# Editing a minibinder against an Acinetobacter ESPR domain-containing protein

Target sequence, possibly a single domain of the protein: MKKLFLNTIIISCGLTAAQLGFAANCTGAINNNAVSNLTVPAGATCILNSSSVDGNVNVQNGASLILNNSSVSGSVQANSAKVLKLVNSSVEGDVAASQVSTTLSLNKSMVSGNLHCSTLTKLQSNMSSIEGKTIGKCR

Starting minibinder, 84 residues: DDSVVNINENGEPMTKKEKLALKVRLKFGKMKDMATITYKAIAGTMIEMGASDKKLDELEDILFKILKILDDAEEEVLKLVEKL

In silico complex, binder last:
Amino acid sequence: MKKLFLNTIIISCGLTAAQLGFAANCTGAINNNAVSNLTVPAGATCILNSSSVDGNVNVQNGASLILNNSSVSGSVQANSAKVLKLVNSSVEGDVAASQVSTTLSLNKSMVSGNLHCSTLTKLQSNMSSIEGKTIGKCR
Amino acid sequence: DDSVVNINENGEPMTKKEKLALKVRLKFGKMKDMATITYKAIAGTMIEMGASDKKLDELEDILFKILKILDDAEEEVLKLVEKL
């Protein structure tokens, strides 16, 4: 049976990675991990791979968040974000991306709450669903 | 206002069945990811306790059994959804 990358992840990430149940600032990658709340500081890019946010996400001014095979239990506040990208990912709450020319990209992803957008929001979508309402009109 | 979202691979509106299938895949995907995260947390503690490579291999084998069960269950649920 093929081993997972256990040794590499445990050795490199055991004490310095974001912890379960606590808020985290993310400026790089979170892999196979869970955090409670997530902030992407202004101008930073945060990438989640096979990870879970058990809370809300705040994507600050000009920051970018990329979710791959990941989930957010709360809402994503990305009103001033540069990029919000979901690939094979889900958000249980709302996604707000309406105040600037955010690129919002959804691929094989789902938002269970509402999508708040505006004519400034550059929406790209493939095989993705908003279960709530789209509030506003995305470009 | 849904003209850009809720579109399937053929450029047509997603049916309720297709939306449910997407939800099933995303929910089972989350369960598999959480199983892997749980395994890593347990394995990390076992390493700190001095567990042998054999014990760590046994834990990994259990993870793969869990992932197989989740894969099979996902397939069965998708078959039920298809029959709606």

The site on this ESPR domain-containing protein ran across strands and loops rich in serine and asparagine. The binder's N-terminal loop lay along the target from Leu123 to Thr134, while its first helix crossed target Met110 and continued toward Ser50 and Asn32. All structures and binding effects described here came from computation, not measurement.

## The N-terminal loop and nearby helix

The first variant, E9S/K23R, left predicted affinity about the same. In the binder's loop, Ser9 rested against target Met127 as glutamate had. On the first helix, Arg23 preserved lysine's positive charge, its contact with target Met110 and its salt bridge to Glu131. The starting design remained the running best.

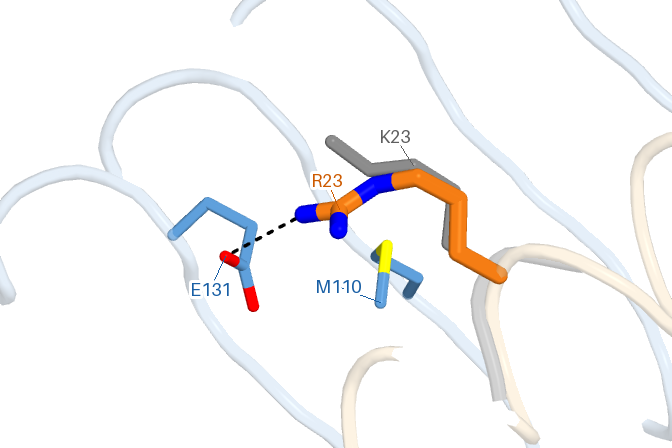
K23R beside target Met110 and Glu131, with the old side chain in gray, the new one in orange and target residues in blue. Only one of the repeated predictions is pictured each time, with dashes for its possible hydrogen bonds; a bond that most other predictions lack is treated as absent in the text.

D2Q made little difference to predicted binding and was not kept. Binder Asp2 had hydrogen-bonded to target Thr134, whereas the longer glutamine only grazed it, suggesting that this bond alone contributed little.

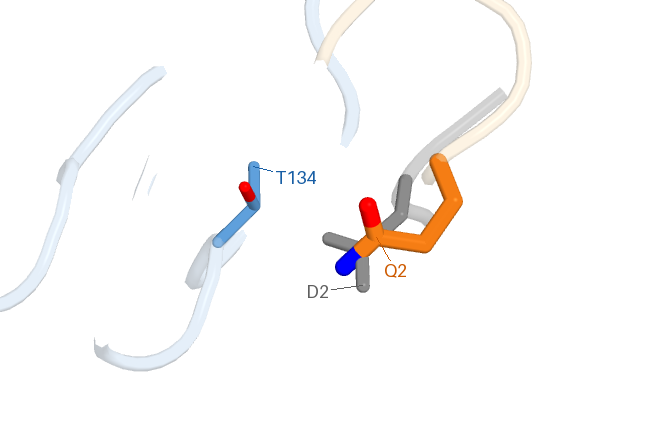
D2Q beside target Thr134.

N6E was predicted to boost binding and became the running best. Like asparagine, Glu6 in the binder's loop hydrogen-bonded to target Ser129 and the backbone of Ile130. A backbone-to-backbone bond with target Ser128 disappeared, but both Glu6 and binder Lys19 now sat against Ser129. The longer side chain may have improved the fit while preserving the polar contacts.

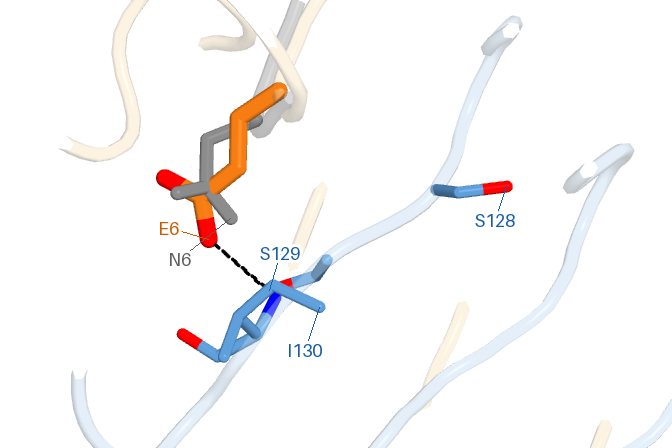
N6E with target Ser128, Ser129 and Ile130.

With I7F, predicted affinity decreased, so isoleucine stayed. Binder residue 7 kept its backbone bond to target Met127, but binder Asp2 lost its hydrogen bonds to target Thr134, and binder Lys19 left target Ser129. The bulky ring may have shifted the loop, at a cost that new contacts from binder Ser3 and Val5 did not repay.

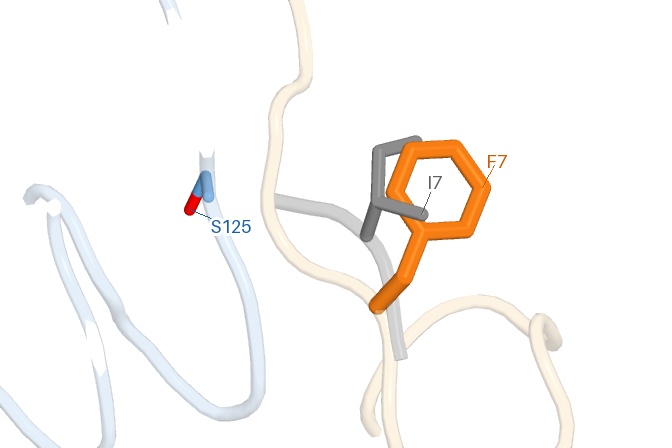
I7F near target Ser125.

E6T was predicted to diminish binding and was dropped. Binder Thr6 still touched target Ser129 but no longer hydrogen-bonded to it or to the Ile130 backbone, and binder Asp2 lost its bonds to target Thr134. Threonine is polar, but its short, branched side chain probably could not reach the same partners.

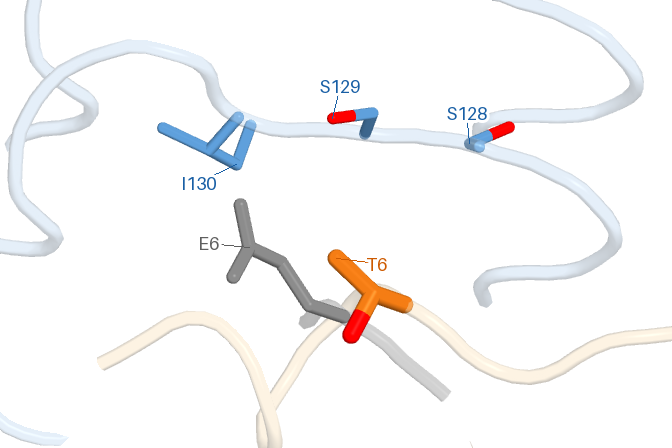
E6T with target Ser128, Ser129 and Ile130.

## Along the first helix and the loop before it

Predicted affinity increased greatly with D33N, which joined N6E in the running best. On the binder's first helix, Asp33 had simply rested against target Ser50. Asn33 kept that contact and added hydrogen bonds to the side chain and backbone of target Asn69. The two residues are nearly the same size, but asparagine is neutral and can donate hydrogen bonds as well as accept them, which likely suited this uncharged polar patch.

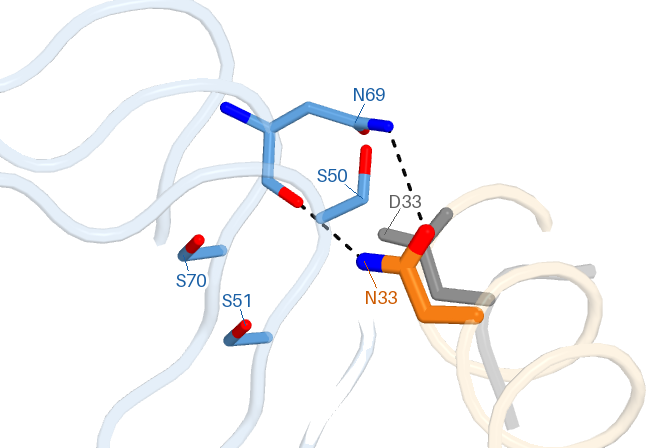
D33N among target Ser50, Ser51, Asn69 and Ser70.

S3R left predicted affinity essentially unchanged and was not carried forward. Ser3 in the binder's loop had no lasting target contact, while arginine reached the backbone of target Leu123. That new hydrogen bond may only have offset the cost of displacing water and restraining a flexible side chain.

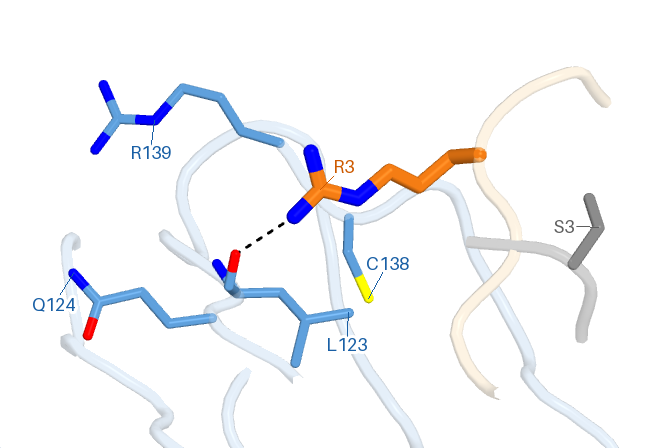
S3R near target Leu123, Gln124, Cys138 and Arg139, with the old binder superimposed on the new pose.

L26Q/K30T was predicted to diminish binding sharply, and neither helix edit was kept. Binder Leu26 had nestled against target Asn88, Ser89, Ser109 and Met110. Glutamine hydrogen-bonded to target Asn88 and the backbones of Ser90 and Lys108, but gave up Ser109 and Met110. Binder Lys30 had touched target Ser71 and formed a salt bridge with Glu92, whereas threonine merely brushed Ser71 and Ser90. Binder Asn33 also lost its bond to the target Asn69 side chain. Lost hydrophobic contact and lost charge pairing were both plausible causes, and the paired edits could not separate them.

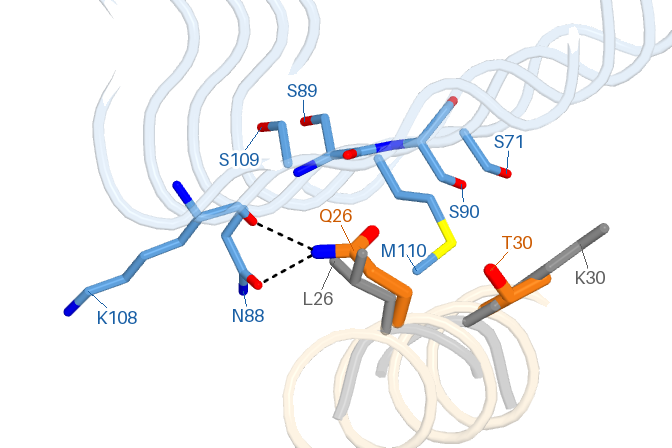
L26Q/K30T with target Ser71, Asn88 to Ser90, and Lys108 to Met110.

A large decrease in predicted affinity followed E6F/E9G, which was discarded. Binder Phe6 lay against target Ser125, Ser128, Ser129 and Ile130, but its ring could not replace glutamate's hydrogen bonds. Binder Gly9 hardly reached target Met127. The loop also lost bonds from its Asp2 to target Thr134 and from its Val5 to target Ser125. The ring, glycine's flexibility or both may have loosened it.

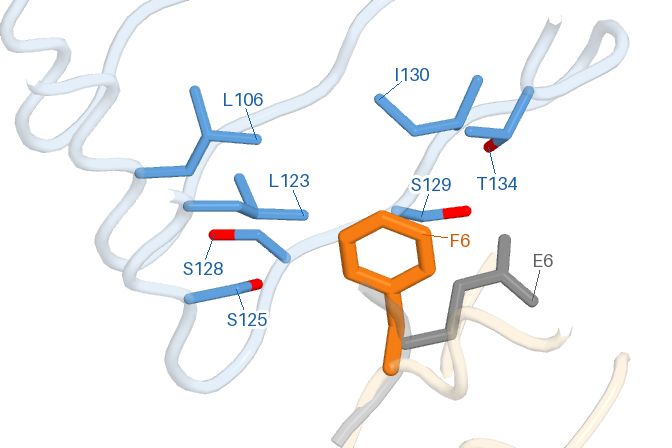
E6F with nearby target residues, including Ser125, Ser128, Ser129, Ile130 and Thr134.

A41N had no appreciable effect on predicted binding and was set aside. Neither alanine nor asparagine at this position on the binder's first helix made a persistent target contact, so the amide apparently had nothing to add.

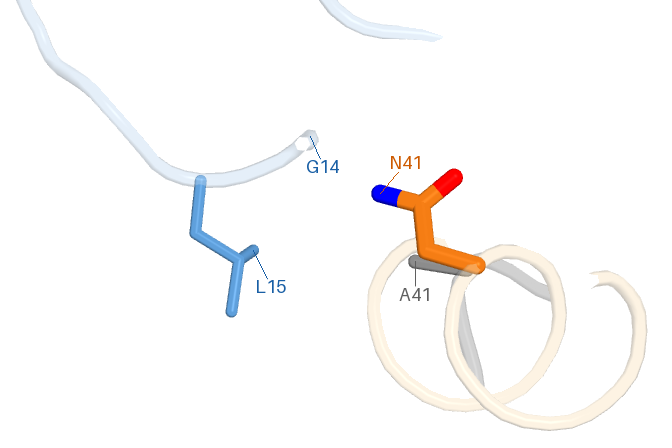
A41N with target Gly14 and Leu15.

With N33E, predicted affinity decreased steeply, so binder Asn33 stayed. Glutamate touched target Ser50 and Ser51 and hydrogen-bonded to the backbones of Ser51 and Ser52, abandoning Asn69. Binder Ile37 also lost contact with target Ala34. Both acidic residues had now fared far worse than asparagine, suggesting that this patch preferred a neutral group able to pair with Asn69.

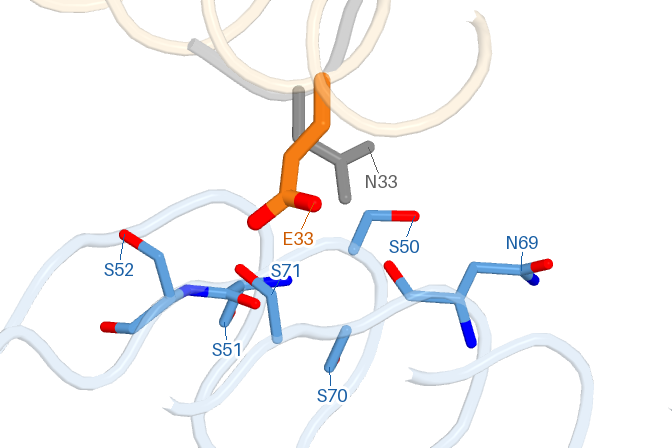
N33E among target Ser50 to Ser52 and Asn69 to Ser71.

K40Q was predicted to diminish binding and was not adopted. Binder Lys40, farther along the helix, had touched target Asn32 and hydrogen-bonded to the backbones of Asn31 and Asn32. Glutamine lay against target Leu4 instead. Lysine's reach and charged amino group probably suited those backbone carbonyls, and a new salt bridge from binder Asp57 to target Lys2 did not make up the loss.

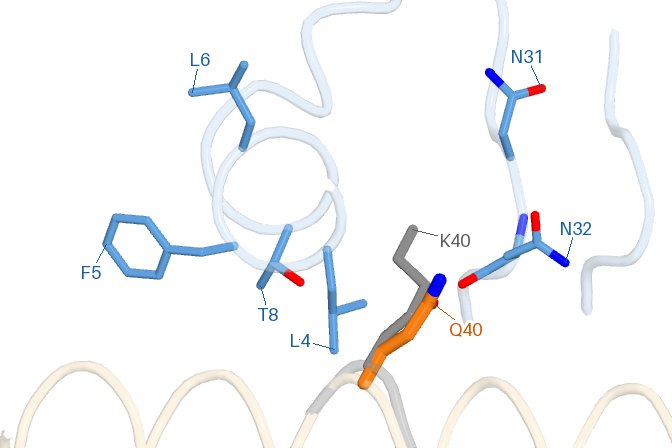
K40Q with target residues including Leu4, Asn31 and Asn32.

## The two ends of the site

D2N/E60V increased predicted affinity, and both edits entered the running best. Binder Asn2 retained aspartate's hydrogen bonds to target Thr134, added others to the backbones of Ile130 and Gly132, and settled against Ile130. Binder Val5 gained contact with target Ser128. On the binder's second helix, Glu60 had only skimmed target Lys3 and Phe5, and valine made no lasting contact. The contacts pointed toward the amide at position 2, which can donate to backbone carbonyls, but neither edit was tested alone.

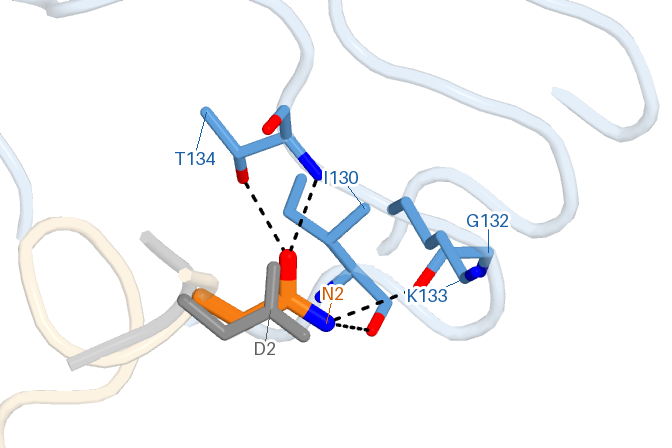
D2N with target Ile130, Gly132, Lys133 and Thr134.

Predicted affinity held roughly steady with N8D, which was not retained. Both asparagine and aspartate at this binder loop position made only glancing contact with target Asn126 and Met127, probably too little for the added charge to matter.

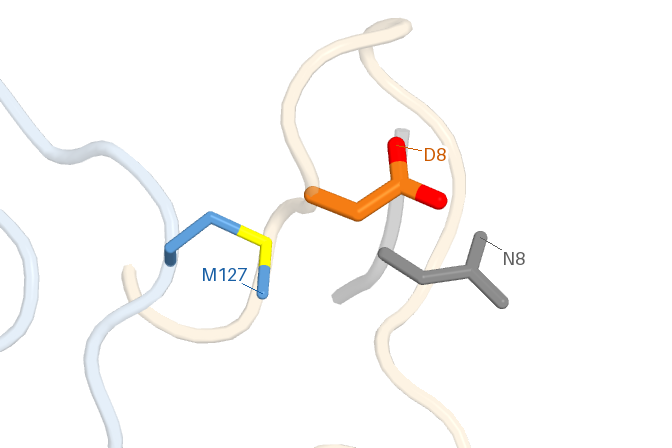
N8D beside target Met127.

N8H/I37Q was predicted to diminish binding greatly, leaving the running best unchanged. Binder His8 leaned on target Met127, while binder Glu9 lost that contact and binder Lys19 left target Ser129. On the first helix, Ile37 had covered target Asn32, Asn33 and Ala34. Of these, glutamine kept only Asn33, hydrogen-bonding to its backbone and to target Ser52. Losing isoleucine's broad nonpolar contact may have outweighed the new bonds, although histidine could have shared the blame.

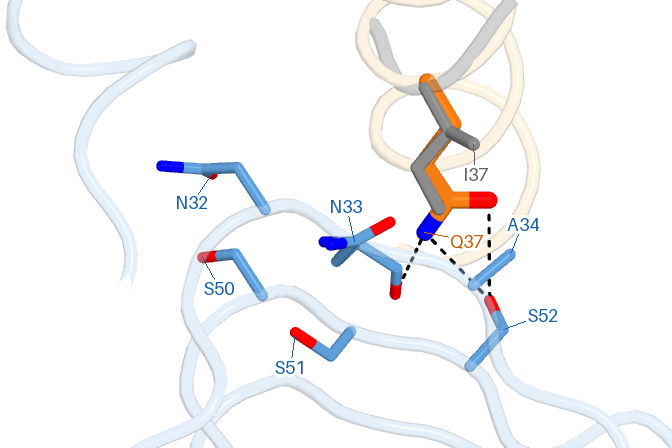
I37Q near target Asn32 to Ala34 and Ser50 to Ser52, with the old binder superimposed on the new pose.

E9N scarcely altered predicted binding and was not kept. Binder Asn9 stayed against target Met127 and added a hydrogen bond to Asn126. Together with the earlier serine variant, this suggested a loop position tolerant of different polar side chains.

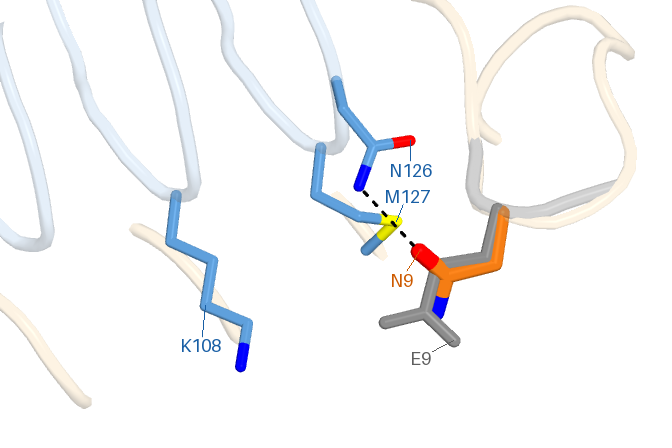
E9N with target Lys108, Asn126 and Met127.

E6L caused a large decrease in predicted affinity, so glutamate remained. Binder Leu6 touched target Ser128, Ser129 and Ile130 without hydrogen-bonding to them. Binder Asn2 also lost its hold on target Ile130 and Gly132. As with threonine and the phenylalanine variant, losing the bonds at position 6 coincided with losses at position 2, suggesting that Glu6 helped seat the loop's N-terminal end.

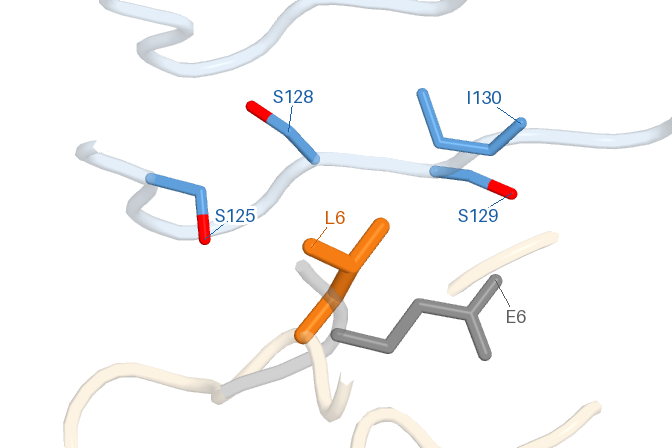
E6L with target Ser125, Ser128, Ser129 and Ile130.

## The whole interface

The best design overall carried D2N/N6E/D33N/E60V. Its predicted affinity was far higher than that of the start, and its interface was modelled with confidence.

Final sequence: DNSVVEINENGEPMTKKEKLALKVRLKFGKMKNMATITYKAIAGTMIEMGASDKKLDELVDILFKILKILDDAEEEVLKLVEKL

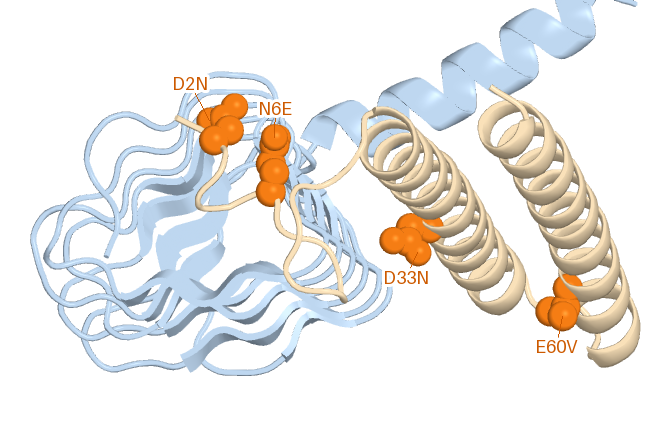
The final complex, with the target in pale blue, the binder in pale orange and side chains that differ from the start as orange spheres.

In the binder's loop, the predictions favored polar side chains that could hydrogen-bond to the target between Ser129 and Thr134. Glutamate was preferred at position 6, where threonine and hydrophobic replacements were best avoided. Asparagine looked useful at position 2, though its gain came together with E60V, and position 7 favored isoleucine over phenylalanine. Binder positions 3, 8, 9 and 41 were indifferent to the single edits tried.

On the binder's first helix, the predictions most clearly favored a neutral amide over an acid at position 33, facing target Asn69. They also favored Lys40 for reaching the target backbone at Asn31 and Asn32. Paired edits gave less direct support for keeping hydrophobic Leu26 against target Met110, hydrophobic Ile37 against target Asn32 to Ala34, and Lys30 near target Ser71 and Glu92. At binder position 23, either lysine or arginine could pair with target Glu131. Polar as this surface was, the predictions did not favor variants that traded established nonpolar contacts for new hydrogen bonds.